Scientist: The target is the flagellar protein FliT: MTMSGQEVVTTYETMVGITERMLDAASANEWDRLAELEQECARHANRLKANEGGAPLGGQERLRKVNAIRRMLDTDRQIRDLTTPWMAHLSSLMKSTSTERRVVRAYGV
The starting nanobody is: QVQLVESGGGLVQAEGSLRLSCLVSGDYFSIYALGWYRQAPGKQREFVARIINDRTINYADSVRGRFTISKDNSKKTLYLQMGSLQPEDTAVYYCRLGFIFGYWGQGTQVTVSS

Structure prediction before any mutation:
């Protein structure tokens, strides 16, 4: 399947929306919904991998693609942060001088 | 750098069992969501199982009750225990770390004969 430049950009922007819904699901502890959304996102990614190389992008289309990728990278980082074990989150908070001392005394860590 | 190395695949008779392993390099094992996906010939890659935050486990409906995902943090190894295998479980099985821009292993072939 061959994609036009507009179809490529639109697909990236669709994936941004899906990934933002993935962050919402992760934030709400809706892990089954997260899994469904990830599979939907993966279907779009597979389409791009199979078809993206055939269409040159204009300057505006390239900017939209780059912006979509940047947004998805930021969203991925936020989801990863939400799925980090609580002890790693606690360790990050404990690096703050006052917070770290209070938590350490409370939890014996 | 993160590397994912699957092993344990092979040929098995229907109703048989296999245990897949995925060795995860680096210090990211306990931080990321870890999962298994599979791709049968001519089909799209599909979700099989995932473990998140060492607590939350999800299964695809097609494998619920037959497959068990687990991990050993000390060995940095993710497992998939597959029981009651059927020919439709034949696929390349992939280990995955992360969600959107995560990492994939190279895959291990599971073939279930009738």
């Amino acid at each position: 399947m061959t994609m036009s430049g507009q179809e490529v950009v639109t697909t990236y922007e669709t994936m941004v929306g899906i990934t933002e819904r993935m962050l919402d699901a992760a934030s709400a502890n809706e892990w089954d919904r997260l899994a469904e959304l990830e599979q939907e996102c993966a279907r779009h990614a597979n389409r791009l991998k199979a078809n993206e190389g055939g269409a040159p992008l204009g300057g505006q289309e390239r900017l939209r693609k780059v912006n979509a990728i940047r947004r998805m990278l930021d969203t991925d980082r936020q989801i990863r942060d939400l799925t980090t074990p609580w002890m790693a989150h606690l360790s990050s908070l404990m690096k703050s001088t006052s917070t770290e001392r209070r938590v350490v005394r409370a939890y014996g860590v | 750098q993160v590397q994912l190395v699957e092993s344990g695949g092979g040929l098995v008779q229907a109703e048989g069992s296999l245990r897949l392993s995925c060795l995860v390099s680096g210090d990211y094992f306990s931080i990321y969501a870890l999962g298994w996906y599979r791709q049968a010939p001519g089909k799209q890659r599909e979700f099989v199982a995932r473990i998140i935050n060492d607590r939350t486990i999800n299964y695809a409906d097609s494998v619920r009750g037959r497959f068990t995902i687990s991990k050993d943090n000390s060995k940095k190894t993710l497992y998939l225990q597959m029981g009651s295998l059927q020919p439709e479980d034949t696929a390349v099985y992939y280990c995955r770390l992360g969600f959107i821009f995560g990492y994939w292993g190279q895959g291990t072939q599971v073939t279930v004969s009738s």
Where do they meet?

Colleague: On FliT's helices. Numbering each chain sequentially, the nanobody's CDR3 loop lays Phe99, Ile100 and Phe101 on a largely hydrophobic patch including FliT Met22, Leu34, Leu73 and Ile79. Nanobody Arg50 and Arg96 form salt bridges with FliT Glu38, and CDR2 covers FliT Trp31. All structures and effects on binding here are computed, not measured.

Scientist: Nanobody Asn53 grazes FliT Thr83, Thr84 and Pro85, while Phe99 rests on FliT Leu34, Ile79 and Thr83. Is N53P/F99Y a downgrade?

Colleague: No, a predicted upgrade, and it becomes the running best. The pose shifts, and Tyr99 keeps that packing while hydrogen-bonding to Thr83. Its hydroxyl may help, or proline may stiffen CDR2; the two effects can't be separated.

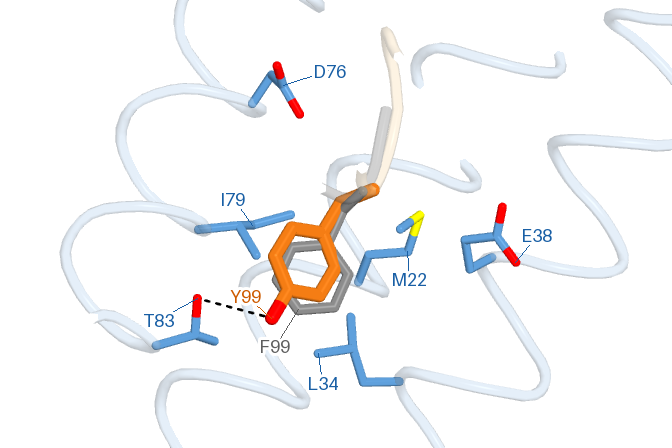
F99Y beside FliT Leu34, Ile79 and Thr83, with the old side chain gray, the new orange and target residues blue. Dashes in these pictures mark polar contacts in a single prediction; the text follows the consensus of the predictions, so the two can differ.

Scientist: R50W/I52Y/R55N changes Arg50, paired with FliT Glu38; Ile52, against FliT Leu34; and Arg55, against FliT Trp31. Does it hurt or help?

Colleague: It hurts predicted binding. No reliable pose emerges, perhaps because the salt bridge goes and two large rings crowd the site.

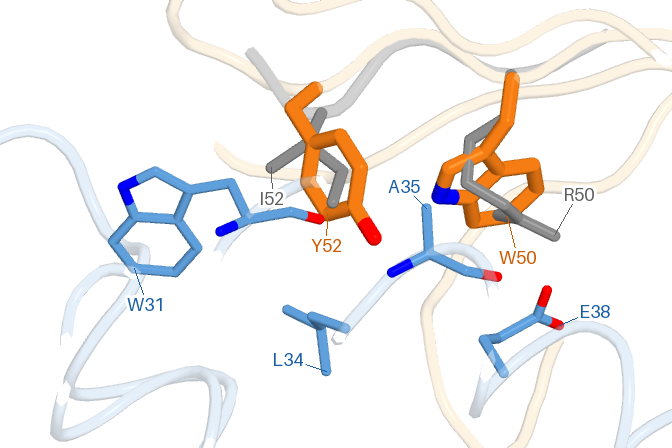
R50W and I52Y overlaid on the earlier pose, near FliT Leu34 and Glu38.

Scientist: Nanobody Ile31 only brushes FliT Arg80, Thr83 and Thr84. Does I31T do anything at all?

Colleague: Not really, it's predicted to be neutral, so it isn't kept. Thr31 makes a backbone hydrogen bond to FliT Thr83 and touches Thr84 and Pro85, but extra contacts needn't bring a net gain.

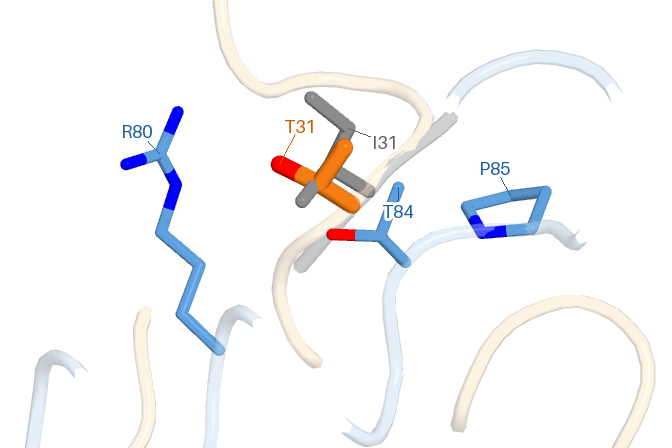
I31T near FliT Arg80, Thr84 and Pro85.

Scientist: Characterise N58Y, where the asparagine hardly reaches FliT Asp32 and Ala35.

Colleague: Impaired binding, as modelled. The placement is uncertain; there may be too little room for a ring.

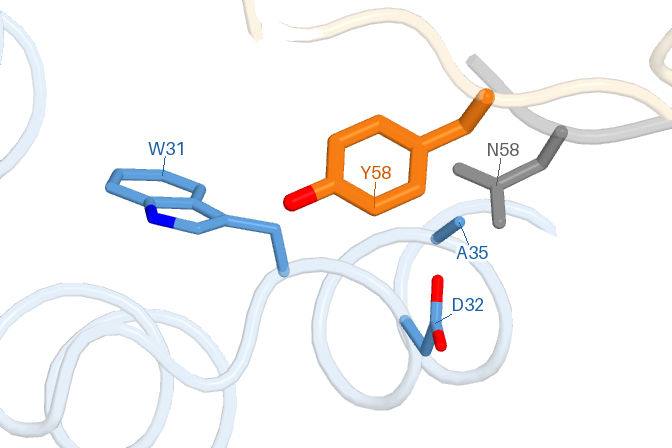
N58Y near FliT Trp31, Asp32 and Ala35.

Scientist: Tell me if Y32S/R50P compromises binding. Tyr32 hydrogen-bonds to FliT Arg80, and Arg50 meets FliT Ala35 and Glu38.

Colleague: Yes, severely, in the prediction, with no dependable pose. Both side chains' interactions are probably lost, and proline may distort the nanobody's strand.

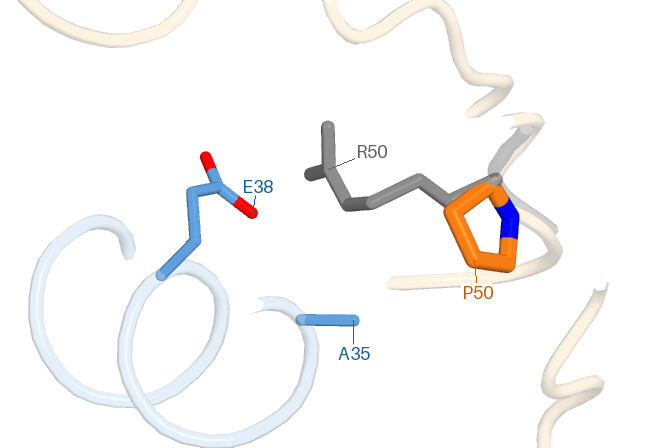
R50P overlaid on the earlier pose, near FliT Ala35 and Glu38.

Scientist: Nanobody Arg55 leans on FliT Trp31, Gly98 skims FliT Glu38, and Phe101 contacts FliT Met72, Leu73 and Asp76. Should R55V/G98L/F101Y count as a downgrade?

Colleague: Yes, a large computed downgrade. The pose is unresolved, though bulk replacing glycine or a hydroxyl entering a greasy patch could be responsible.

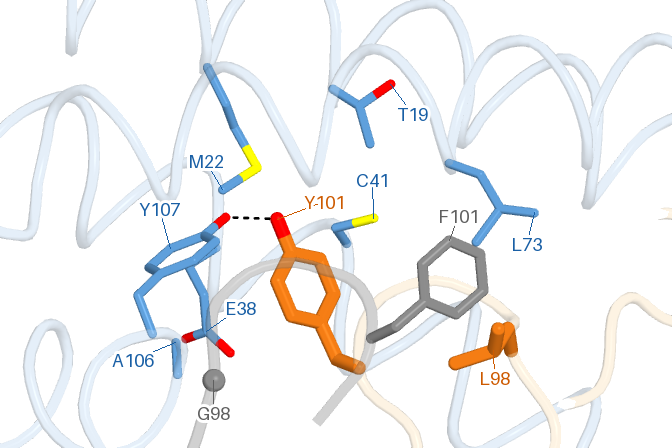
G98L and F101Y with FliT Met22, Glu38 and Leu73.

Scientist: Say whether I52S, replacing the isoleucine against FliT Leu34, hurts or helps.

Colleague: It's predicted to hurt badly, leaving no convincing pose. As a lone mutation, it suggests this position needs hydrophobic bulk that small, polar serine lacks.

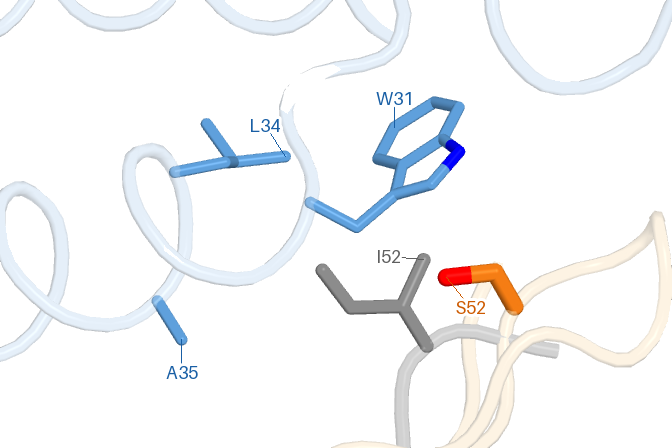
I52S near FliT Trp31, Leu34 and Ala35.

Scientist: Nanobody Ile100 nestles among FliT Thr19, Met22, Thr75 and Asp76, its backbone hydrogen-bonding to that aspartate. Does I100L change anything?

Colleague: Yes, it greatly weakens modelled binding, and the mutant can't be placed reliably. Leucine is similarly greasy but branches farther from the backbone, so shape seems to matter.

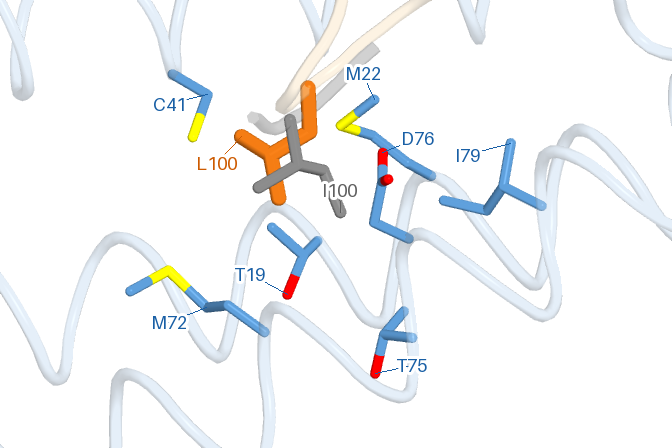
I100L among FliT Thr19, Met22, Thr75 and Asp76.

Scientist: Characterise S30Q/N58D/Y99L. Ser30 has no stable contact, Asn58 grazes FliT Asp32, and Tyr99 lies against FliT Leu34 and Ile79 while bonding to Thr83.

Colleague: Strongly impaired binding is predicted, without a trustworthy pose. Leucine lacks tyrosine's ring and hydroxyl, and Asp58 might repel FliT Asp32.

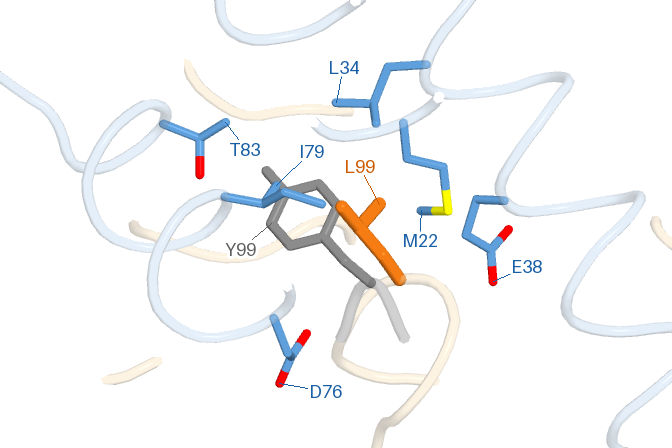
Y99L overlaid on the earlier pose, near FliT Leu34, Ile79 and Thr83.

Scientist: Does S30R, at that same noncontacting CDR1 serine, compromise binding?

Colleague: It doesn't; it strengthens predicted binding and joins the running best. Arg30 finds no steady partner either. Elsewhere, nanobody Ile52 trades FliT Leu34 for Trp31 and Thr83, but the contacts don't clearly explain the gain.

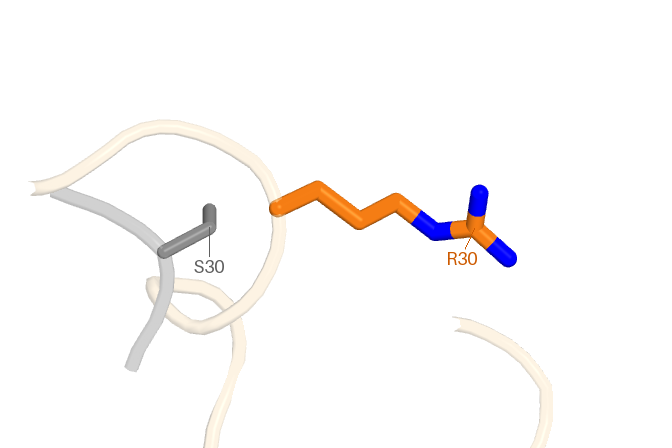
S30R, with no FliT residue close enough to draw.

Scientist: Nanobody Arg55 now hydrogen-bonds to FliT Leu82's backbone, and Ile100 still sits by FliT Met22 and Asp76. Is R55K/I100F a step down?

Colleague: Yes, a steep one by prediction, with no settled pose. Lysine preserves the charge, so phenylalanine's bulk is the likelier cause, though it isn't isolated.

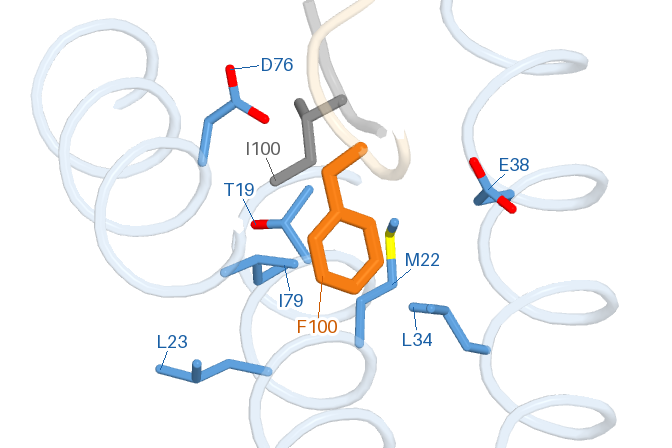
I100F overlaid on the earlier pose, near FliT Met22, Asp76 and Ile79.

Scientist: In CDR2, Asp54 touches FliT Pro85, Arg55 bonds to FliT Leu82, and Thr56 brushes FliT Trp31. Does D54L/R55G/T56I hurt or help?

Colleague: It helps predicted binding greatly, and all three mutations carry forward. In a shifted pose, Leu54 packs against FliT Trp31, Thr83 and Pro85, with a backbone-to-backbone hydrogen bond to Thr83. Ile56 also covers Trp31, while Gly55 makes no lasting contact. Burying that tryptophan under nonpolar side chains plausibly contributes.

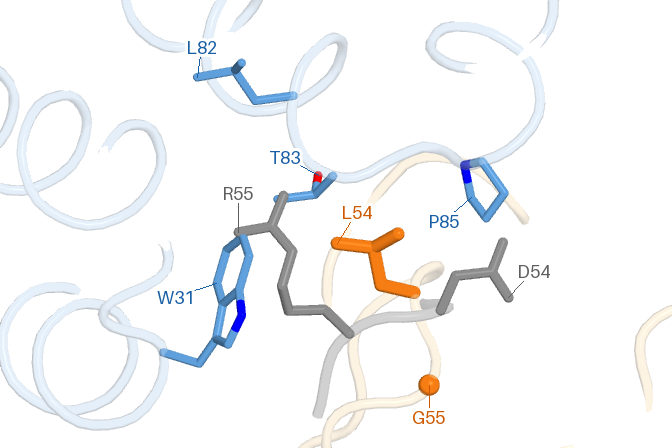
D54L and R55G near FliT Trp31, Thr83 and Pro85, with the old binder overlaid on the new pose.

Scientist: Nanobody Pro53 now rests on FliT Thr83 and Pro85, and Ile100 adds FliT Met72 and Ile79 to its contacts. Does P53S/I100F have any effect?

Colleague: Yes, computed binding is much weaker, and the pose is doubtful. Phenylalanine again may not fit, although losing proline could also loosen CDR2.

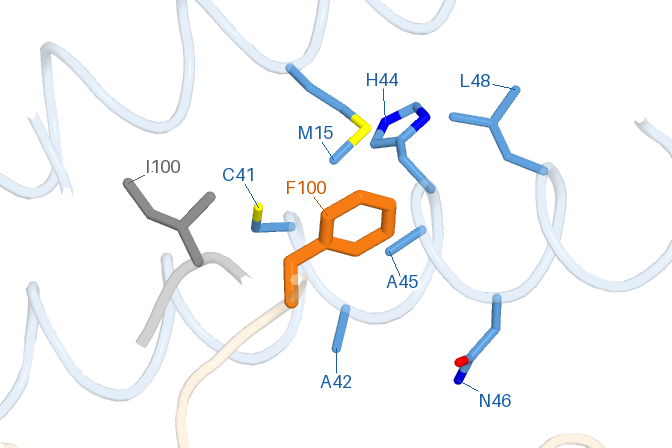
I100F overlaid on the earlier pose, near FliT Met15, Cys41 and Ala45.

Scientist: Characterise L54D, which reverts the leucine lying against FliT Trp31, Thr83 and Pro85.

Colleague: Sharply impaired binding, as predicted. Asp54 keeps only Pro85, losing the other packing and the backbone bond. This isolates position 54 and suggests leucine supplies an important part of the earlier gain.

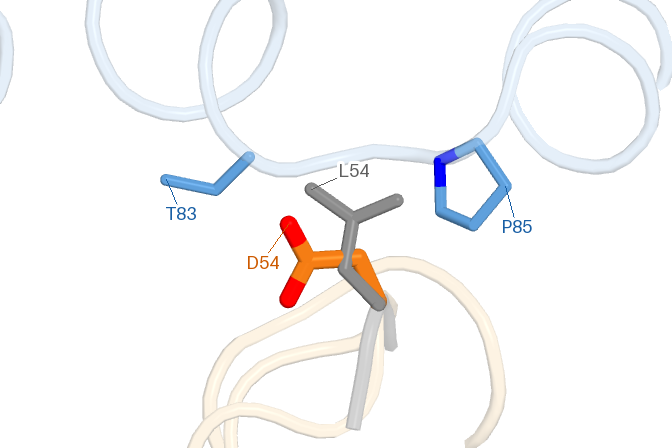
L54D near FliT Thr83 and Pro85, with the old binder overlaid on the new pose.

Scientist: Tell me if Y32H/R50F/P53N compromises binding. Tyr32 now bonds to FliT Asp76, Arg50 pairs with FliT Glu38, and Pro53 touches FliT Thr83 and Pro85.

Colleague: Yes, it's expected to suffer heavily. With no credible pose, blame is hard to assign, but phenylalanine cannot keep the salt bridge.

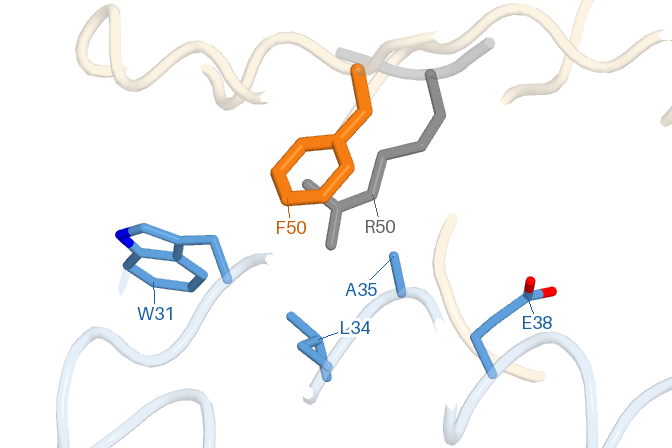
R50F near FliT Trp31, Ala35 and Glu38.

Scientist: Besides that salt bridge, nanobody Arg50 touches FliT Ala35 and hydrogen-bonds to FliT Trp31's backbone. Is R50Y alone a downgrade?

Colleague: Yes, a major predicted one. Tyr50 keeps both those contacts but loses the bridge to Glu38, which points to the positive charge as what matters.

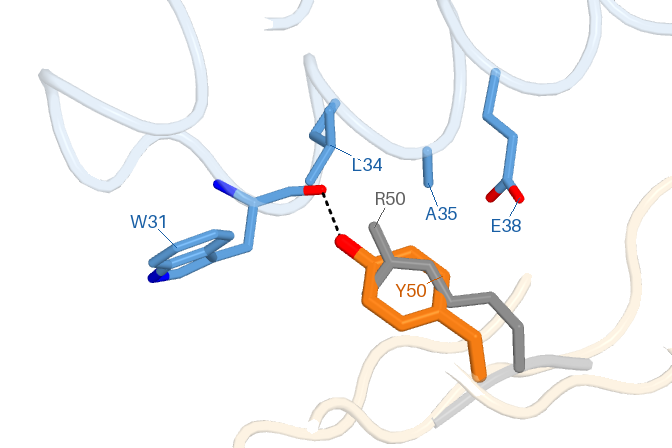
R50Y near FliT Trp31, Ala35 and Glu38.

Scientist: Nanobody Tyr32 contacts FliT Asp76 and Arg80, Pro53 meets FliT Pro85, and Phe101 covers FliT Met72 and Leu73. Say whether Y32K/P53Q/F101H hurts or helps.

Colleague: It hurts a great deal in the model, and the nanobody sits differently. Lys32 pairs with FliT Glu38, Gln53 touches FliT Ala42, and His101 only grazes FliT Trp31. A new salt bridge apparently can't replace the original packing.

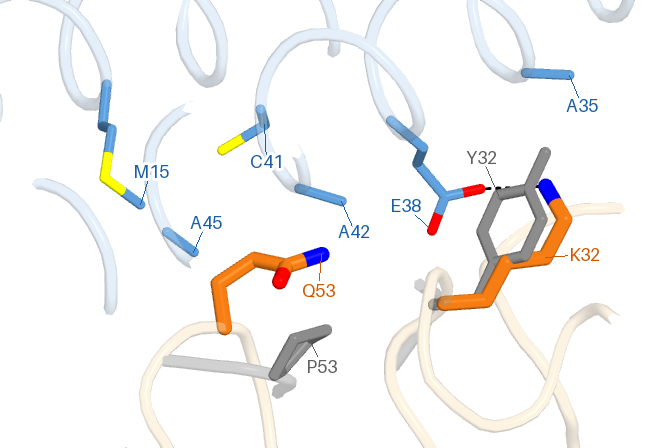
Y32K and P53Q near FliT Glu38 and Ala42, with the old binder overlaid on the new pose.

Scientist: In the running best, nanobody Ile31 lies against FliT Arg80. Does I31N do anything?

Colleague: Yes, it weakens predicted binding substantially. Asn31 merely brushes FliT Thr84, and the hydrogen bonds from nanobody Tyr32 to FliT Asp76 and nanobody Leu54 to FliT Thr83 disappear. Threonine is tolerated in the earlier pose, so isoleucine may matter only once it packs against Arg80, or threonine's similar branching may suffice.

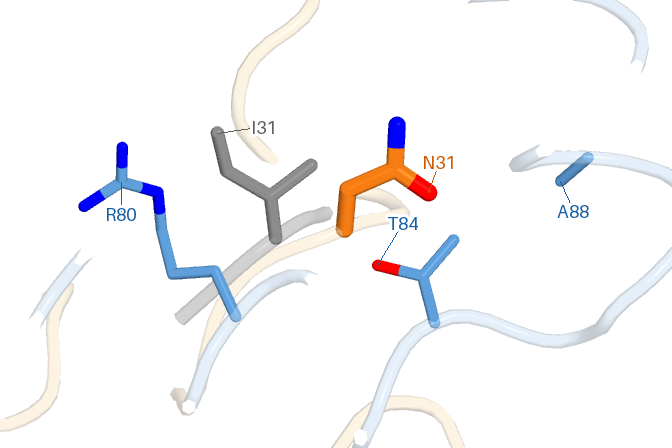
I31N near FliT Arg80, Thr84 and Ala88.

Scientist: Which design is best overall?

Colleague: The S30R/N53P/D54L/R55G/T56I/F99Y mutant, predicted to bind far better than the start, with a confidently modelled interface: QVQLVESGGGLVQAEGSLRLSCLVSGDYFRIYALGWYRQAPGKQREFVARIIPLGIINYADSVRGRFTISKDNSKKTLYLQMGSLQPEDTAVYYCRLGYIFGYWGQGTQVTVSS

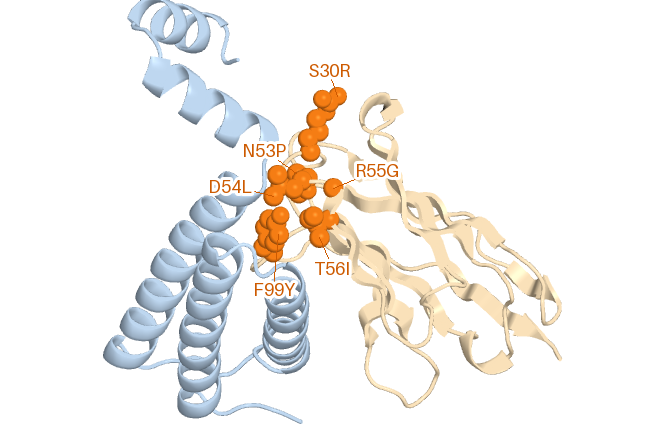
The whole final complex, with FliT pale blue, the nanobody pale orange and side chains differing from the start as orange spheres.

Scientist: So what does FliT want from a binder?

Colleague: The predictions favor a closely fitted hydrophobic CDR3: Ile100 against FliT Met22 and Ile79, Phe101 against FliT Met72 and Leu73, and Tyr99 offering a ring and a hydrogen bond to FliT Thr83. In CDR2, they favor nonpolar Ile52, Leu54 and Ile56 around FliT Trp31, Pro53 by FliT Pro85, and positive Arg50 opposite FliT Glu38. In CDR1, Ile31 and Tyr32 cover FliT Arg80, while Arg30 is favored for unclear reasons.

They argue against removing the charge at nanobody position 50, putting small polar residues at 52 or 54, asparagine at 31 or tyrosine at 58, and reshaping Ile100, even to leucine.